Student: The target is prefoldin subunit 3 from Theileria: MNYSDFISNDASNSNVPEAKYIDNIEKFVGDRNSAELTQVAKELLAKYRFMEKNSMSKIGLIKDKLPELKDAINTLEKLKKKKESGDKSDIITYFKISDTLYSEARIPYTESAFLWLGANTMVEYPIDDAIKLLTDQHDGIELLIDSINLELDWIKRQITCTEITVARLHNYTVMKNAANQPKSENVK

The starting minibinder is: SMSLRERLEELYEEAKEQGDPPAIRKAEALLQILADAEENGGEESQDDVIDIMFEAHALEDQLARQ

Predicted complex (target, then binder):
Amino acid sequence: MNYSDFISNDASNSNVPEAKYIDNIEKFVGDRNSAELTQVAKELLAKYRFMEKNSMSKIGLIKDKLPELKDAINTLEKLKKKKESGDKSDIITYFKISDTLYSEARIPYTESAFLWLGANTMVEYPIDDAIKLLTDQHDGIELLIDSINLELDWIKRQITCTEITVARLHNYTVMKNAANQPKSENVK
Amino acid sequence: SMSLRERLEELYEEAKEQGDPPAIRKAEALLQILADAEENGGEESQDDVIDIMFEAHALEDQLARQ
Repeated sequence: MNYSDFISNDASNSNVPEAKYIDNIEKFVGDRNSAELTQVAKELLAKYRFMEKNSMSKIGLIKDKLPELKDAINTLEKLKKKKESGDKSDIITYFKISDTLYSEARIPYTESAFLWLGANTMVEYPIDDAIKLLTDQHDGIELLIDSINLELDWIKRQITCTEITVARLHNYTVMKNAANQPKSENVK
Repeated sequence: SMSLRERLEELYEEAKEQGDPPAIRKAEALLQILADAEENGGEESQDDVIDIMFEAHALEDQLARQ
């Protein structure tokens, strides 16, 4: 399969191949079989669409981590405000036993939090340090999402370019076949 | 910017760090195909490089999801 006819030779150092814009479809096809070229372009288009689907799925998985981090940060901010105000009372909350059953829980006053860092590691942090660590993690995830979205915009442009090429090759094939067929009876 | 070889080498090291033998073998195969393409040149080598770019992206996505 020869995809290089459809990929720009001026490809940047991008991780995604740049689709070639074809100015003159007739000159591009030349003596080659246009139906076979159309099939190669469709296979290239399928590769780009798979790449798009994978990147969109990756964003979805990464985004799902943000609500938990935000909730943890918000809770820590409340603990910080409580500490700063001198309020040393217990925190009353609800412990989830099941989807429909909760128990009242009392959390003793604390100036630290235990964070689950992964790799079976839990570490105690002062409230301020815990806030910074989780905020840095949250902000890092947002930057990663922004980076993937930029790549997605690039992939979508290559899909559009390749879709146009497939359509032009198809139209060229139809017109060439009509010109090469013996005259037939008029049909609608 | 990072060359395709440098990218594949990073994916290889990440696959080893994760302990994923199928991913390690895929990264090794892609590096070998790239080395062969760099040595031979021509249109056939260009197709191989393009395929490697798609496969590297797929491998990167796979390793990120684990």

Every structure and binding verdict here comes from computation, not experiment.

Do the binder mutations Glu43Lys and Asp47Tyr together bring about stronger binding than that of the starting design?

Tutor: No, predicted binding weakens, so both are dropped. In helix 3, Glu43 sits near the target's like-charged Asp5, while Asp47 hydrogen-bonds to the target's Ser4 side chain and to the backbone of its Asn2, Tyr3 and Ser4. The mutant cannot be placed reliably. Bulky tyrosine may disrupt those bonds, but neither mutation is tested alone.

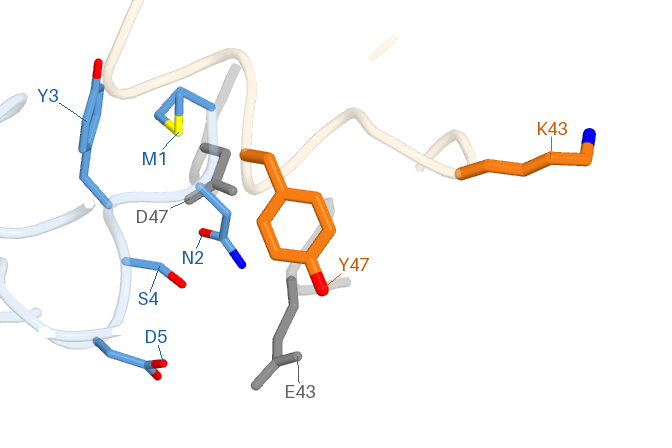
Asp47Tyr and Glu43Lys near target Asn2 to Asp5, with old side chains gray, new ones orange and target residues blue. Each close-up shows one of several predicted models, with close polar atoms joined by dashes; a bond that most other predictions lack is treated as absent in the text.

Student: Phe54Trp: keep or toss, binding-wise?

Tutor: Toss; predicted binding worsens sharply. Phe54, in helix 3, nestles among the target's Pro17, Leu44, Lys47, Tyr48 and Met51. Tryptophan yields no dependable complex, perhaps because its larger ring overfills the pocket.

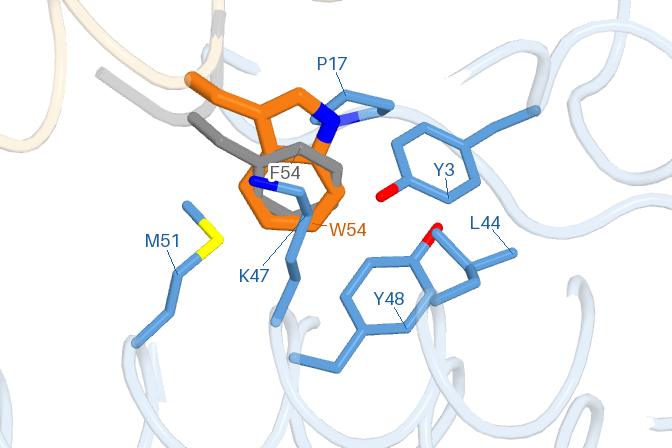
Phe54Trp among target Pro17, Leu44, Lys47, Tyr48 and Met51.

Student: What does Ala64Phe do to the binder's affinity for the target?

Tutor: It raises predicted affinity and is carried forward. Alanine, late in helix 3, only grazes the target's Lys58; phenylalanine lies against the target's Lys58, Leu61 and Ile62. Covering this nonpolar patch apparently outweighs losses elsewhere: the binder's Asp51 and Asp61 lose their salt bridges, and Asp47 its bond to the target's Asn2 backbone.

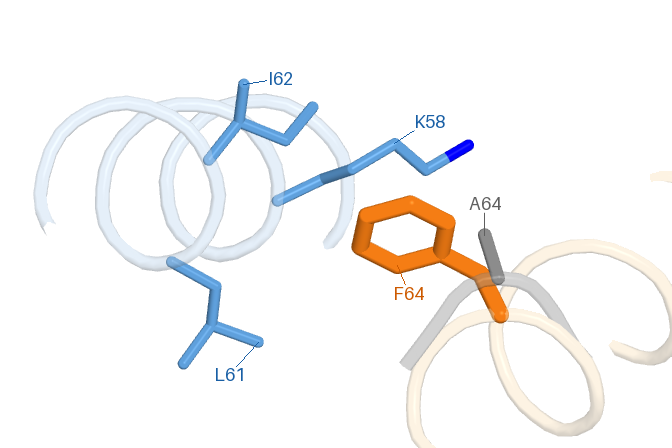
Ala64Phe beside target Lys58, Leu61 and Ile62.

Student: Is the Met53Tyr variant worth pursuing for binding?

Tutor: Not for binding; the prediction is about level with the best design so far, so methionine stays. From helix 3 it rests along the target's loop from Ser14 to Pro17. Tyrosine keeps only Asn15 and Pro17, suggesting the other contacts are dispensable.

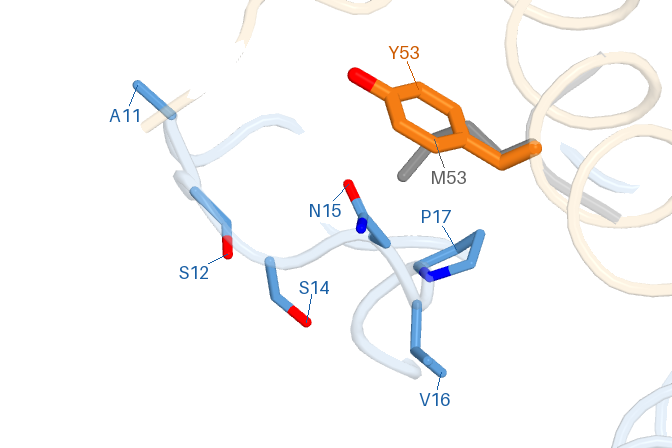
Met53Tyr beside target Ser14, Asn15, Val16 and Pro17.

Student: Is the Phe64Arg variant going to bind the target worse?

Tutor: Yes, far worse in the prediction, so Phe64 stays. No credible bound arrangement emerges. Arginine probably suits the target's nonpolar Leu61 and Ile62 poorly, and would bring positive charge toward its Lys58.

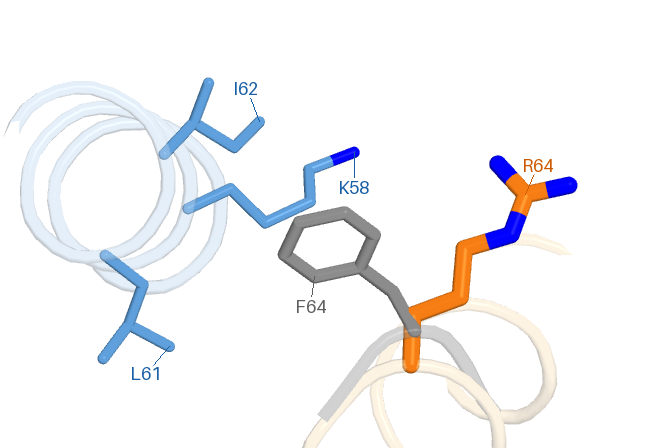
Phe64Arg beside target Lys58, Leu61 and Ile62.

Student: Does Glu60Met give stronger binding than the best design so far?

Tutor: No, modelled binding weakens greatly, and the binder's placement becomes uncertain. Glu60, in helix 3, hardly reaches the target's Lys58, so direct contacts don't explain the drop. Negative charge near that lysine may matter.

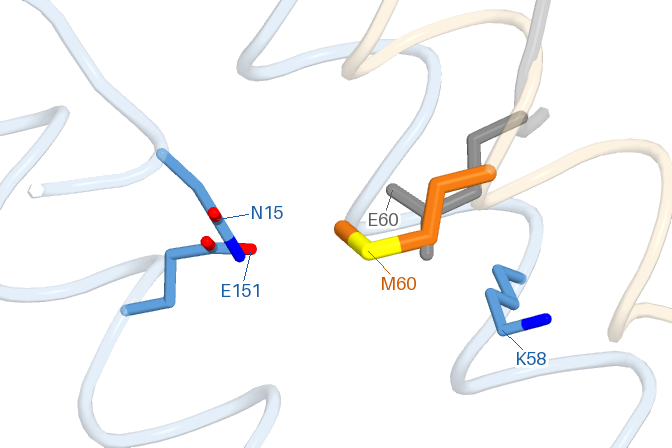
Glu60Met with target Asn15, Lys58 and Glu151.

Student: Asp47Asn with Glu60Asp: keep or toss?

Tutor: Keep both; predicted binding improves. Asn47 still leans on the target's Asn2 and bonds to the Ser4 backbone, trading a bond to that serine's side chain for one to the Tyr3 backbone. The shorter Asp60 forms a salt bridge with the target's Lys58, and the binder's His57 gains a hydrogen bond to the target's Ser55. Either mutation, or both, could be responsible.

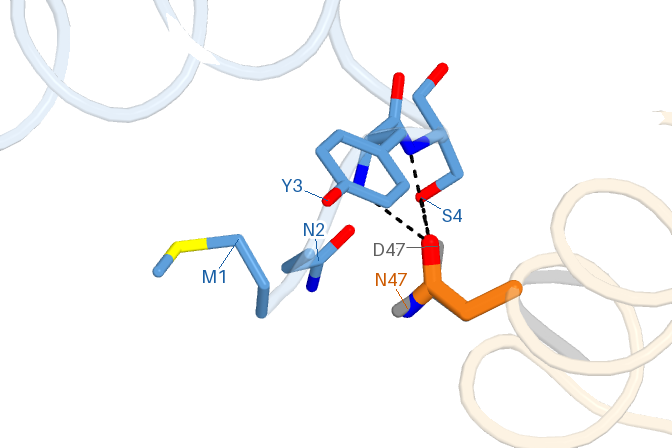
Asp47Asn beside target Met1, Asn2, Tyr3 and Ser4.

Student: What does Met2Gln do to affinity?

Tutor: Nothing meaningful; predicted affinity holds steady, and Met2 stays. In the binder's opening loop, its backbone hydrogen-bonds to the target's Ser14. Glutamine makes no lasting contact, so that bond seems to contribute little.

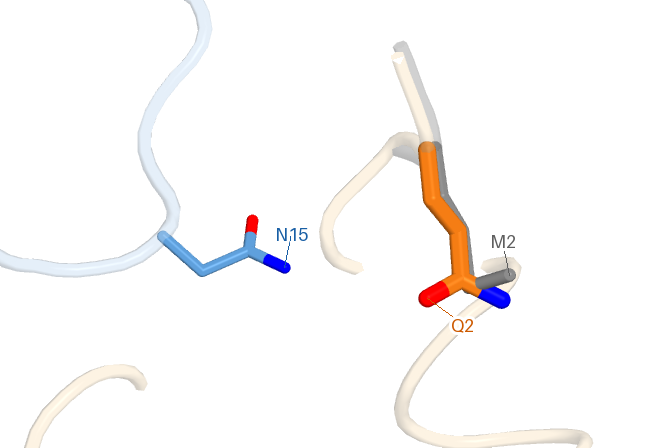
Met2Gln with target Asn15.

Student: Is the His57Glu design worth pursuing?

Tutor: No, it is predicted to bind far worse. His57, in helix 3, touches the target's Met51 and hydrogen-bonds to its Ser55 and Glu151. Glutamate keeps the Met51 contact but loses those bonds and puts negative charge beside Glu151, which likely repels it.

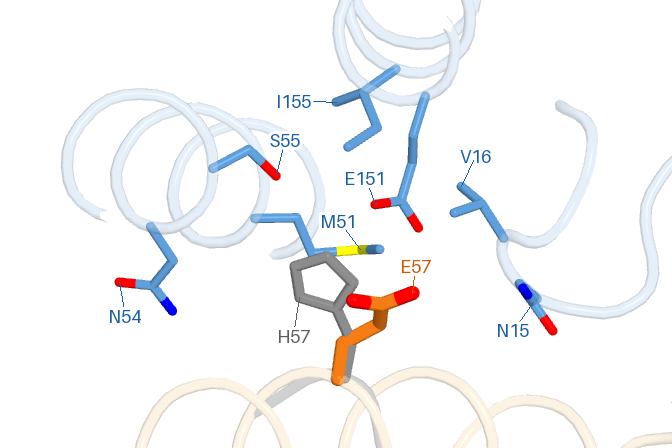
His57Glu near target Met51, Ser55 and Glu151.

Student: Is the Met53Lys design going to bind worse?

Tutor: No, about equally by prediction, and methionine is retained. Of the target's Ser14 to Pro17 stretch, lysine contacts only Pro17. Its long aliphatic stem may be an adequate substitute for methionine there.

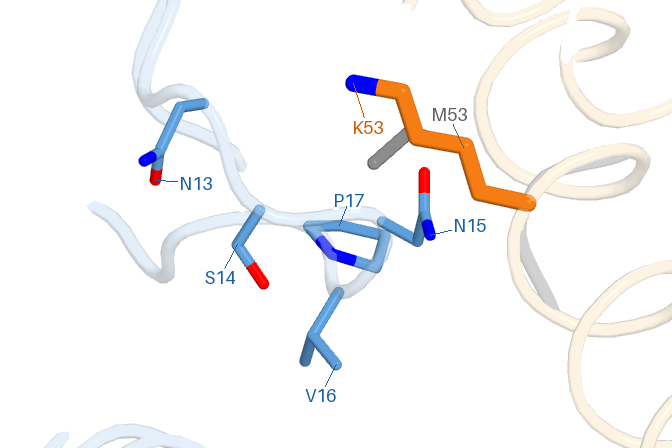
Met53Lys beside target Asn13 to Pro17.

Student: Does Phe54Met bring about stronger binding than the best design so far?

Tutor: No, predicted binding falls steeply, with no trustworthy bound structure. Methionine is hydrophobic, but a flexible chain probably cannot fill the space by the target's Leu44, Tyr48 and Met51 as the flat ring does.

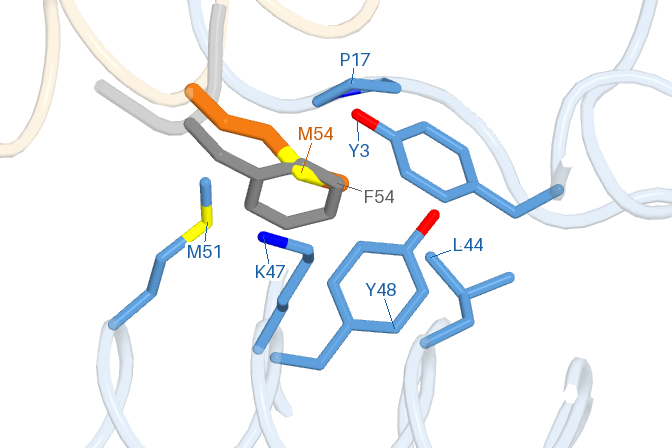
Phe54Met among target Pro17, Leu44, Lys47, Tyr48 and Met51.

Student: Met53Tyr again, now alongside Asn47 and Asp60: keep or toss?

Tutor: Either; predicted binding is essentially unaffected, so Met53 remains. Tyrosine again touches just the target's Asn15 and Pro17. Elsewhere, the binder's Asp51 regains its salt bridge to the target's Lys47, while Phe64 slips off the target's Leu61.

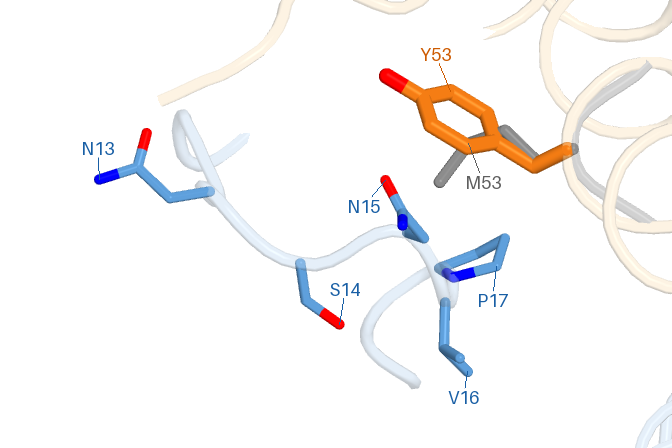
Met53Tyr beside target Asn13 to Pro17.

Student: What does Asp51Ile do to affinity?

Tutor: It lowers predicted affinity drastically and leaves the binding geometry unresolved. Asp51, in helix 3, only brushes the target's Tyr3 and Lys47, so its contacts offer little explanation. Losing an acid near that lysine, or adding a branched side chain, might be the cost.

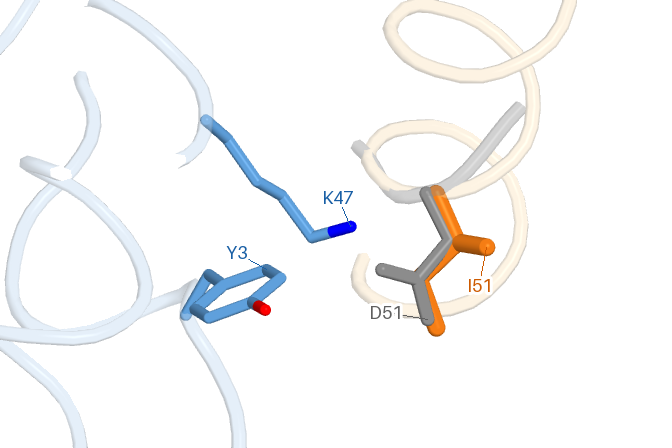
Asp51Ile beside target Tyr3 and Lys47.

Student: Is the design with Phe54Tyr and Arg65Gln worth pursuing?

Tutor: No, it is expected to bind much worse, and no convincing complex forms. Arg65, late in helix 3, hydrogen-bonds to the target's Ser57 and rests on its Leu61, which the shorter glutamine might not reach. Tyrosine would add a polar hydroxyl to the largely nonpolar pocket around Phe54. That fits the position's earlier intolerance, but the effects cannot be separated.

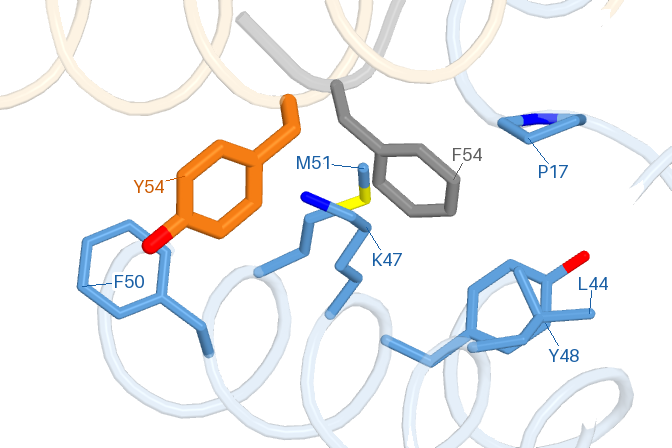
Phe54Tyr among target Pro17, Leu44, Lys47, Tyr48, Phe50 and Met51.

Student: Is the Arg65Leu design going to bind the target worse?

Tutor: No, better in the prediction, and it is kept. Leucine gives up the hydrogen bond to the target's Ser57 and the Leu61 contact, settling against Ser57 and Lys58 instead. The binder's Asp61 gains a hydrogen bond to the target's Asn54 and contact with Lys58, and His57 presses against the target's Glu151. However, His57 loses its bond to the target's Ser55, and Asp60 its salt bridge. Removing positive charge near Lys58 while adding nonpolar contact may explain the net gain.

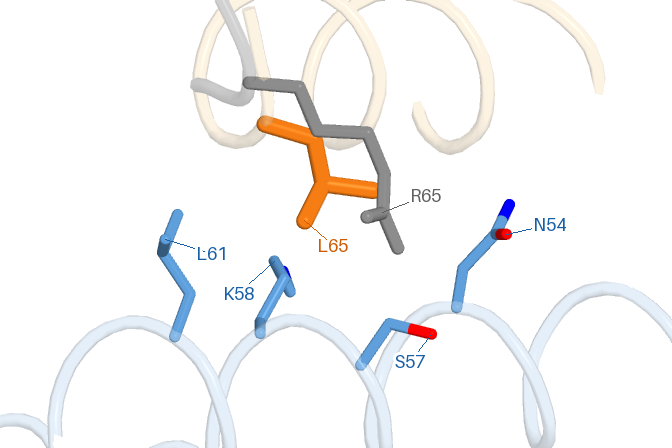
Arg65Leu beside target Asn54, Ser57, Lys58 and Leu61.

Student: Which design is best overall?

Tutor: The one carrying Asp47Asn, Glu60Asp, Ala64Phe and Arg65Leu. It is predicted to bind far better than the start, with a confidently modelled interface. Its sequence is: SMSLRERLEELYEEAKEQGDPPAIRKAEALLQILADAEENGGEESQNDVIDIMFEAHALDDQLFLQ

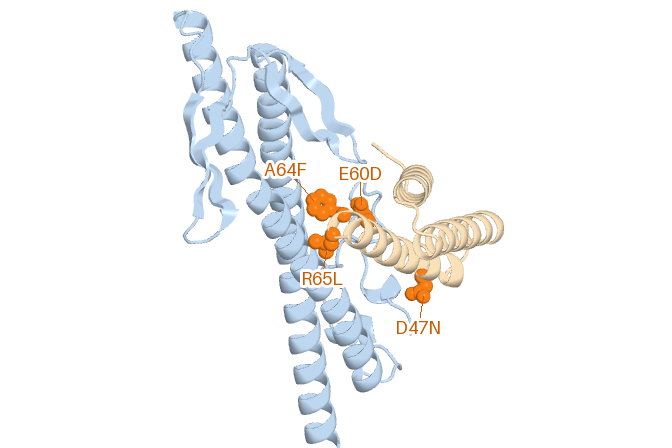
The whole final complex, with the target pale blue, the binder pale orange and side chains that differ from the start as orange spheres.

Student: So what does this target want from a binder?

Tutor: The predictions favor an interface carried by helix 3. At its center, Phe54 fills the pocket formed by the target's Pro17, Leu44, Lys47, Tyr48 and Met51, and His57 hydrogen-bonds to the target's Glu151. Toward the helix's end, they favor hydrophobic side chains: Phe64 against the target's Lys58, Leu61, Ile62 and Leu144, and Leu65 against its Ser57 and Lys58.

Around these, the favored binder keeps acids at 51, 60 and 61, with Asp61 bridging to the target's Lys58. Asn47 bonds to the target's Tyr3 backbone, though its benefit is seen only together with Asp60. Ile50 lies on the target's Tyr3, Ser4 and Ile7, but like Asp61 is never varied. Binder positions 2 and 53 tolerate the substitutions tried.

The predictions argue against replacing Phe54, even with tryptophan or methionine, and against glutamate at 57, arginine at 64, or swapping the acids at 51 and 60 for nonpolar side chains.